Designing a minibinder against a helical face of enoyl-CoA hydratase

This site on an alphaproteobacterial enoyl-CoA hydratase poses a mixed chemical problem: a binder has to cover exposed leucine, valine and methionine side chains while accommodating the glutamates and arginines around them. All structures and binding effects described here come from prediction rather than measurement.

Target: MSEVLISTKGNVLEIILDRPDKGNALTPEMAEAITAALKSLSPETRVVLMKANGPDFCIGRSAAMPAPGTRATALDLRNAISDPVLDFYEVLREIPVPFITAVQGKAAGVGCAIAALADVAIAADGATFQVPEMNHDIAPTLVLNALADRISRAALARLVFTRDVIPAAEAKVLGLIGITAPADGLEAEVARVVGQLEKNSVPTVRGIKAFISMSPETSFASRKELAALINCVATAEKFR

Starting 72-residue minibinder: MIISDEDLSPEEQRERRLMAQEKVAEVYQDPSLADEKIEEIKELLKGASSEASIRAYSVQLMFVKYLKKQAR

Backbone model:
Amino acid sequence: MSEVLISTKGNVLEIILDRPDKGNALTPEMAEAITAALKSLSPETRVVLMKANGPDFCIGRSAAMPAPGTRATALDLRNAISDPVLDFYEVLREIPVPFITAVQGKAAGVGCAIAALADVAIAADGATFQVPEMNHDIAPTLVLNALADRISRAALARLVFTRDVIPAAEAKVLGLIGITAPADGLEAEVARVVGQLEKNSVPTVRGIKAFISMSPETSFASRKELAALINCVATAEKFR
Amino acid sequence: MIISDEDLSPEEQRERRLMAQEKVAEVYQDPSLADEKIEEIKELLKGASSEASIRAYSVQLMFVKYLKKQAR
Repeated sequence: MSEVLISTKGNVLEIILDRPDKGNALTPEMAEAITAALKSLSPETRVVLMKANGPDFCIGRSAAMPAPGTRATALDLRNAISDPVLDFYEVLREIPVPFITAVQGKAAGVGCAIAALADVAIAADGATFQVPEMNHDIAPTLVLNALADRISRAALARLVFTRDVIPAAEAKVLGLIGITAPADGLEAEVARVVGQLEKNSVPTVRGIKAFISMSPETSFASRKELAALINCVATAEKFR
Repeated sequence: MIISDEDLSPEEQRERRLMAQEKVAEVYQDPSLADEKIEEIKELLKGASSEASIRAYSVQLMFVKYLKKQAR
């Protein structure tokens, strides 16, 4: 029995976090299974949808920190903690089709990052978001890295420094998520958005995701050239 | 092999940059061509003598490398 259920339904790859008795806290095995599925994505897939069983989306990560008083080098922590999480965020960031998350209950730490890395994050009204790492004197720079080009610096600073539990309506205002729905309407809203996004052409989506991914590292002058290049090259596919 | 544009007019340099865009379109359609086109665009970049040409070929190169990464 996997703690992640991965299946294809038509043109949609569905990923279901299925560790509800542990708040869907992400294990290395869950991350590896998701990564494998995303790296072997069928050419027919048009949308990736991630959702979760149980009351909460994902309350964090299931990795243990070293015991207090234990010596751990920066290299030890890099290998055991930082790189696996950063690599996983990179896989999610590089999904070549629209990525949708459906969020109920708590999305915290890694769970907050996963939810917000979606192209469209859809949250139930009762959903909450938090970056709680500083409660344990841990700098949440991995989450910051995942979100730095997606929400404002003011929103990032607020999430990290205050560790506030942010309700879905406020998360939308901050730009952490895109859509809210009533709890009894979440499934219908997800189906509506999936239906819209699965109709998008592959060349158009590829161009959009490429520009979004590359533009933060591109100077203003070079972004003009990139915009023209992608627009022309992606559009030309329609006239083949 | 270096394909210099220093003896070309600004308009001729622009036309070369736009024609090179077709190499990127080929990779967009078929990412298996990426390594070949990367080398061709690198040669154009080596021969570029204007800010506009250097920027254009650099952006084309950056995008083709992105397309290569996305294919695998």

Binder helix 1 lays Gln21, Val24 and Ala25 over target Leu229 and Val233, with Tyr28 and Gln29 reaching toward target Glu237 and Arg240. Helix 3 sets Val59, Met62, Phe63 and Tyr66 along the surface around target Met214 and Leu226. Below, residues numbered above 72 always belong to the target, and the rest to the binder unless marked otherwise. The baseline is the best design so far.

1. K37L+I38Q+S49R+Q60Y is predicted to be tolerated, ranking about level with the start, which remains the baseline. Positions 37, 38 and 49 make no lasting target contact before or after. Tyr60 rests on Leu229 as glutamine did, so the ring finds no new partner.

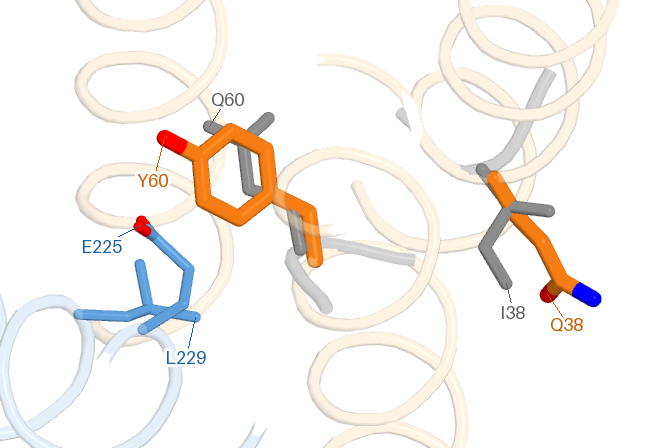
Q60Y and I38Q are shown with target Glu225 and Leu229, old side chains in gray, new ones in orange and target residues in blue. The close-ups each come from a single predicted structure, whose polar contacts are dashed; some don't hold up in repeat predictions, and the text doesn't count them.

2. V24L+Q29D ranks far worse. Val24 lay against Leu229 and Val233, and Gln29 against Arg240, but the variant cannot be placed reliably. Leucine may crowd a snug site, or aspartate may be repelled by Glu237.

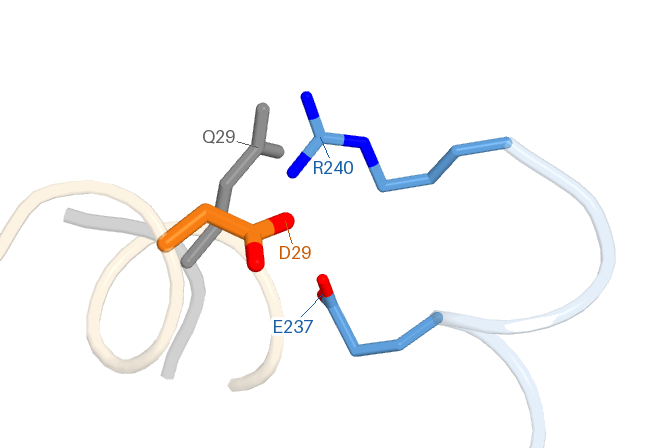
Q29D is laid onto the earlier design's pose, beside target Glu237 and Arg240.

3. A25I+R55Y is strongly disfavored by the calculation. Ala25 touched Val233, while Arg55 lay along Ala221 and hydrogen-bonded to Ser222. With no dependable model of the new complex, added bulk at 25 and loss of the arginine are both plausible causes.

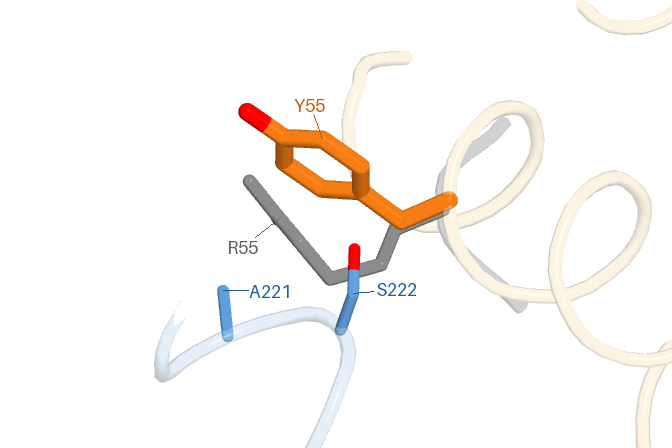
R55Y is shown with target Ala221 and Ser222.

4. With Y28F+Q29R, predicted affinity is much higher, and this becomes the baseline. Phe28 gives up tyrosine's hydrogen bonds to the backbone of Pro203 and Gly207. It keeps the seat among Pro203, Arg206, Val233, Ala234 and Glu237, and its own backbone still bonds to Arg206. Arg29 adds a salt bridge to Glu237, despite lying near the like charge of Arg240. The gain could reflect that bridge, the saved cost of desolvating a hydroxyl, or both.

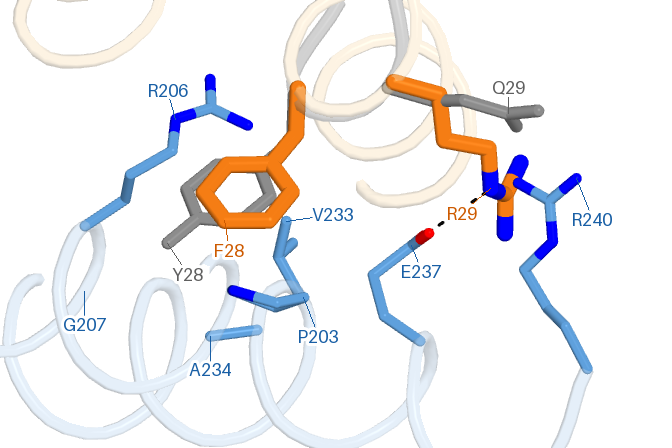
Y28F+Q29R is shown among target Pro203, Arg206, Val233, Glu237 and Arg240.

5. Q21F+Q60Y is predicted to be very damaging. Both glutamines leaned on Leu229, and no trustworthy binding mode emerges for their replacements. Since Tyr60 was tolerated in variant 1, suspicion falls on Phe21, or on two rings competing for the same leucine.

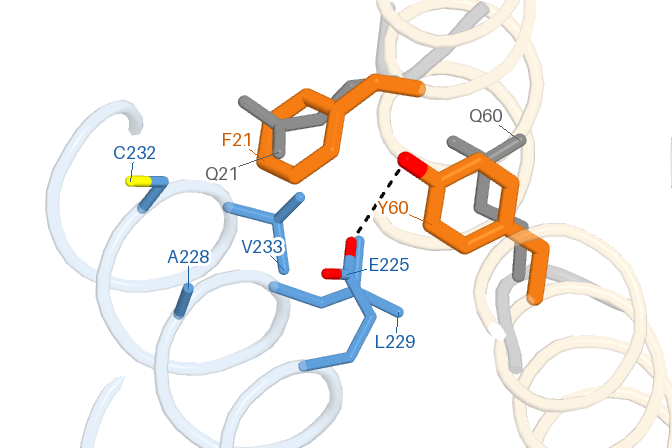
Q21F+Q60Y appears with target Glu225, Leu229 and Cys232.

6. A56R+R72S leaves predicted affinity about unchanged, and the baseline stands. Arg56 meets Glu225 as alanine did, without forming a salt bridge, and Ser72 drops a glancing contact with target Lys39. Met62 gains Thr218 while positions 21, 24 and 25 lose contacts on Leu229 or Val233, changes that may cancel.

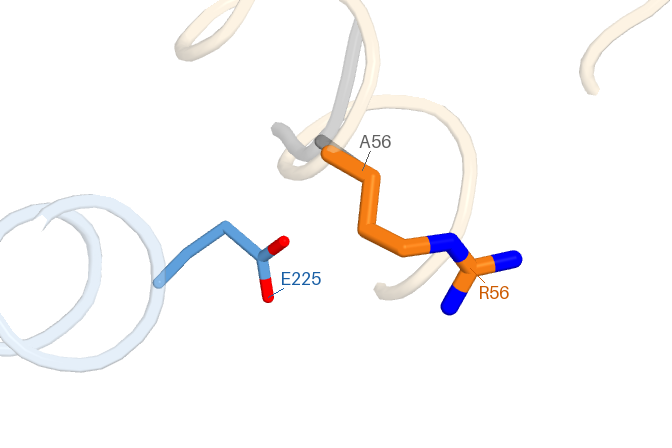
A56R is shown beside target Glu225.

7. The calculation heavily disfavors Q21Y+R29K+R55H+Q60M. Tyr21 extends from Leu229 to Cys232, His55 retains hydrogen bonding to Ser222 and adds contact with Glu225, and Met60 stays on Leu229. Lys29, however, only grazes Glu237 and Arg240, and Met62 leaves Leu226. The lost salt bridge at 29 is a likely contributor, though no swap is isolated.

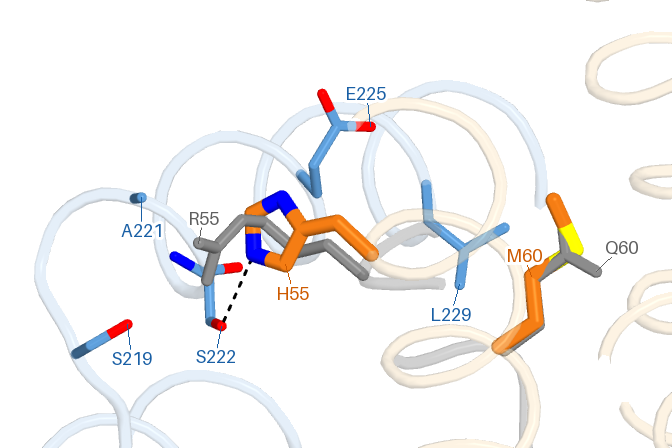
R55H and Q60M are drawn with target Ala221, Ser222, Glu225 and Leu229.

8. Predicted affinity is far lower for R55N+F63A. Phe63 covered Ala210, Met214, Leu229, Ile230 and Val233, a hydrophobic patch that alanine could hardly fill, and asparagine may fall short of Arg55's partner, Ser222. Both explanations are inferences, since the variant's placement is uncertain.

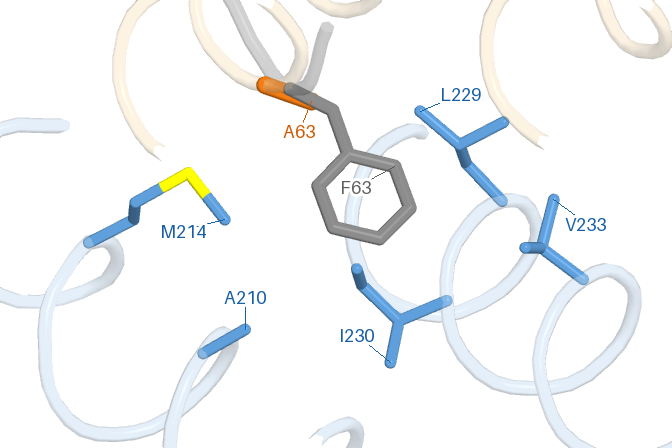
F63A is shown against target Ala210, Met214, Leu229, Ile230 and Val233.

9. F28Y+R29T ranks worse. Tyr28 recovers its hydrogen bonds to the backbone of Pro203 and Gly207, while Thr29 replaces the Glu237 salt bridge with a hydrogen bond. These bonds apparently do not make up for what phenylalanine and arginine supplied together.

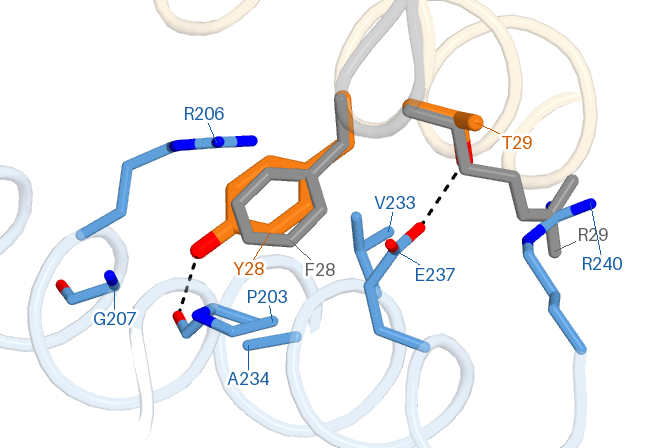
F28Y+R29T appears with target Pro203, Gly207, Glu237 and Arg240.

10. E6K+Q21Y+I38L+K65E is predicted to be advantageous, and all four swaps enter the baseline. Where Gln21 met only Leu229, Tyr21 also reaches Cys232 and hydrogen-bonds to Glu225, although Met62 loses Leu226. The other swapped positions have no persistent target contact, making tyrosine the likeliest contributor. It did not rescue variant 7, where it had different companions and lacked the Glu225 bond.

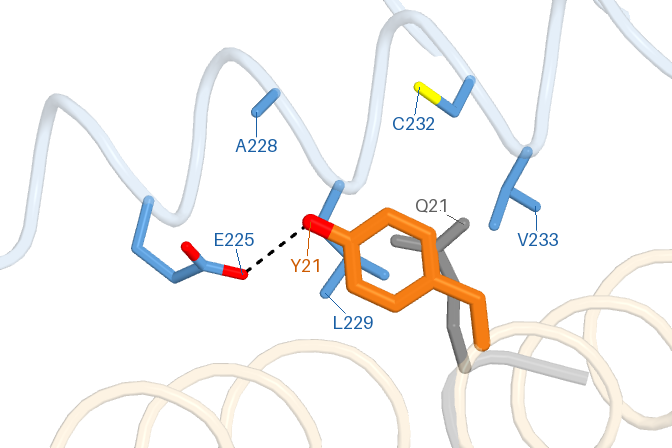
Q21Y is shown with target Glu225, Leu229 and Cys232.

11. Y21I+V24F+V59M+Y66V ranks much worse. It removes the hydroxyl that bonded to Glu225 and the Tyr66 ring lying over Ala210, Ser213 and Met214. It also enlarges the valines that fitted against Leu229 and Val233 (position 24) and Ser222, Glu225 and Leu226 (position 59). No reliable complex is available to apportion the blame.

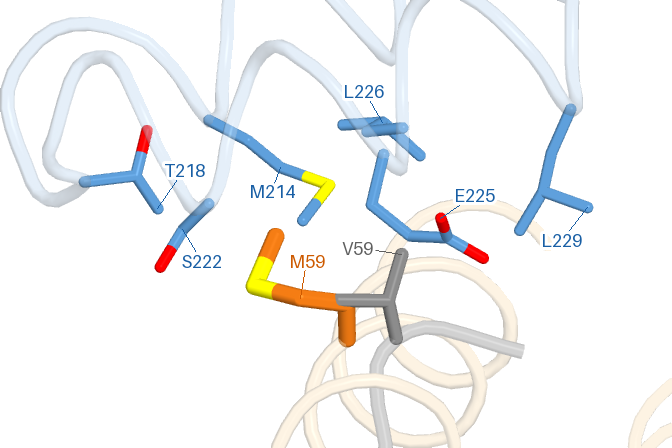
V59M is drawn among target Met214, Ser222, Glu225 and Leu226.

12. For A25I+Y66F, predicted affinity is lower. Ile25 keeps Val233 and adds Ala236, Phe66 retains tyrosine's neighbors, and Phe63 gains Val233. Gln70, though, loses a hydrogen bond to the Glu94 backbone. That loss may matter, but the contacts otherwise offer little explanation.

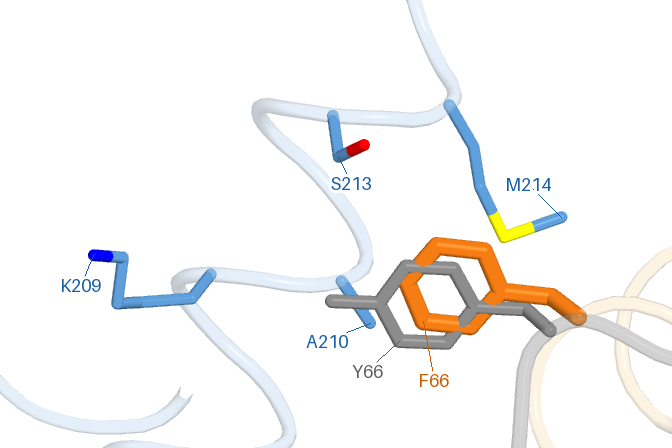
Y66F is shown with target Lys209, Ala210, Ser213 and Met214.

13. M62I+L67V is predicted to be severely damaging. Met62 rested on Met214 and Leu67 only brushed Arg206; the variant has no convincing docked position. Both replacements are β-branched, which could weaken helix 3 as well as shorten its reach.

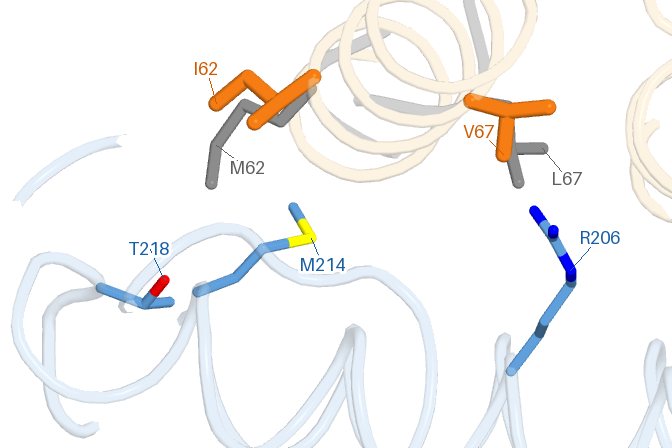
M62I+L67V appears with target Arg206, Met214 and Thr218.

14. Y21Q+K37F is sharply disfavored by the calculation. Gln21 keeps Leu229 but loses Cys232 and the Glu225 hydrogen bond. Elsewhere, Val24 slips off Val233, Arg29 sits less closely against Glu237, and Tyr66 leaves Ser213. This supports a role for Tyr21, although Phe37, off the interface like the lysine it replaces, could act through the fold.

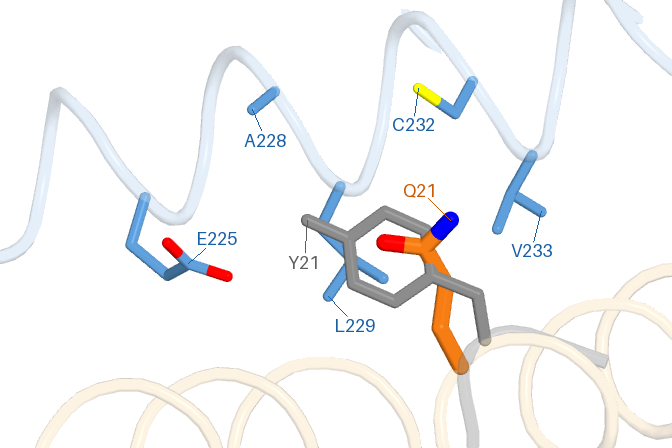
Y21Q is shown beside target Glu225, Leu229 and Cys232.

15. A25G+F28I+R55V+V59N ranks far below the baseline. Its bound geometry is unresolved, but each swap has a plausible cost. Glycine removes the methyl on Val233 and tends to loosen helices, and isoleucine replaces the ring between Pro203 and Ala234. Valine cannot supply a side-chain hydrogen bond to Ser222, while asparagine would bring an amide against Leu226.

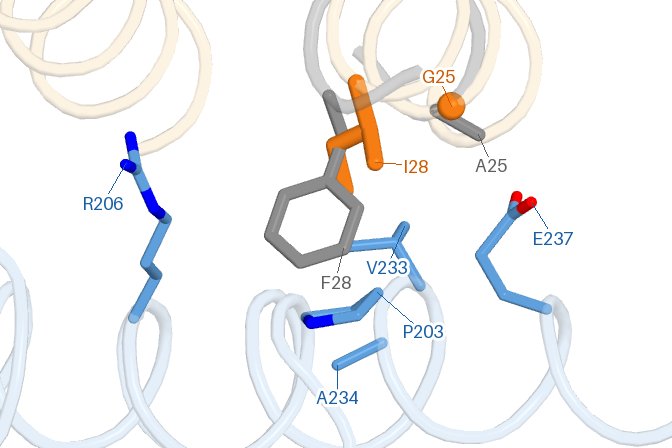
F28I and A25G are drawn with target Pro203, Arg206, Val233, Ala234 and Glu237.

16. With Y21Q+F28Y+R29Q+L38I, predicted affinity is much lower. These reversions remove position 21's contacts with Glu225 and Cys232, position 28's with Arg206, and the salt bridge to Glu237. Tyr28's restored hydrogen bonds again fail to compensate. Lys6 and Glu65 remain, so by themselves they do not sustain the gains.

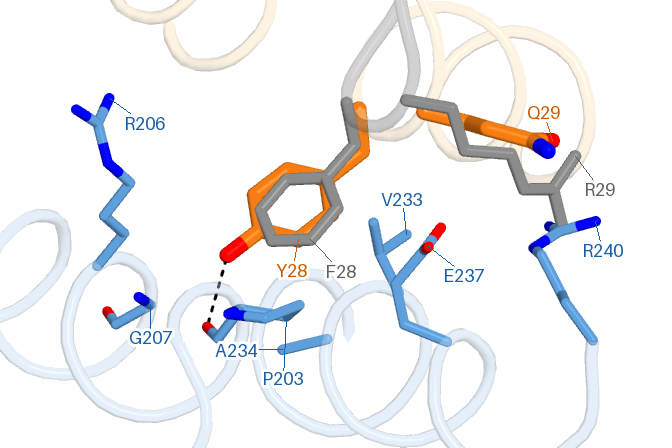
F28Y and R29Q appear with target Pro203, Arg206, Gly207, Glu237 and Arg240.

17. G47N+S58R is favored by the calculation and becomes the baseline. Neither position 47 in helix 2 nor 58 in helix 3 steadily touches the target, before or after, so contacts do not explain the result. Replacing glycine and serine might stabilize the binder's helices.

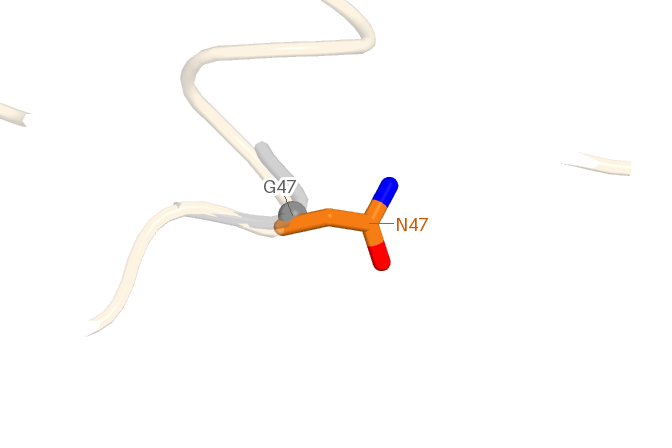
G47N is shown with no target residue near enough to draw.

Variant 17 is the best design overall. It carries E6K+Q21Y+Y28F+Q29R+I38L+G47N+S58R+K65E, ranks far better than the start, and has a confidently predicted interface.

Final sequence: MIISDKDLSPEEQRERRLMAYEKVAEVFRDPSLADEKLEEIKELLKNASSEASIRAYRVQLMFVEYLKKQAR

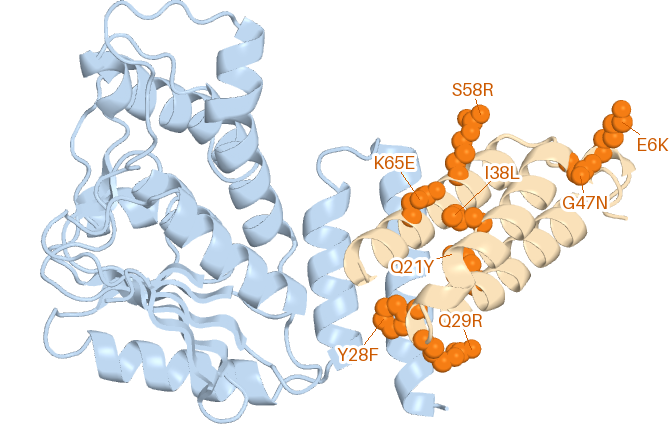
The final complex shows the target in pale blue and the binder in pale orange, with side chains that differ from the start as orange spheres.

On helix 1, the predictions favor tyrosine at 21, covering Leu229 and Cys232 while bonding to Glu225, and phenylalanine at 28 paired with an arginine at 29 that bridges to Glu237. Between them, small nonpolar Val24 and Ala25 fit against Val233. On helix 3, they favor keeping Val59, Met62, Phe63 and Tyr66 over the hydrophobic surface, flanked by Arg55 at Ser222 and by Lys69, which pairs with Glu90 and Glu94. Positions 56 and 60 can accept larger side chains, without evident benefit.

Because swaps came in groups, the cautions are inferences. The disfavored variants argue against bulk at 24 and 25, replacing the arginines at 29 and 55, stripping the rings from 21, 28, 63 or 66, and β-branching at 62 and 67.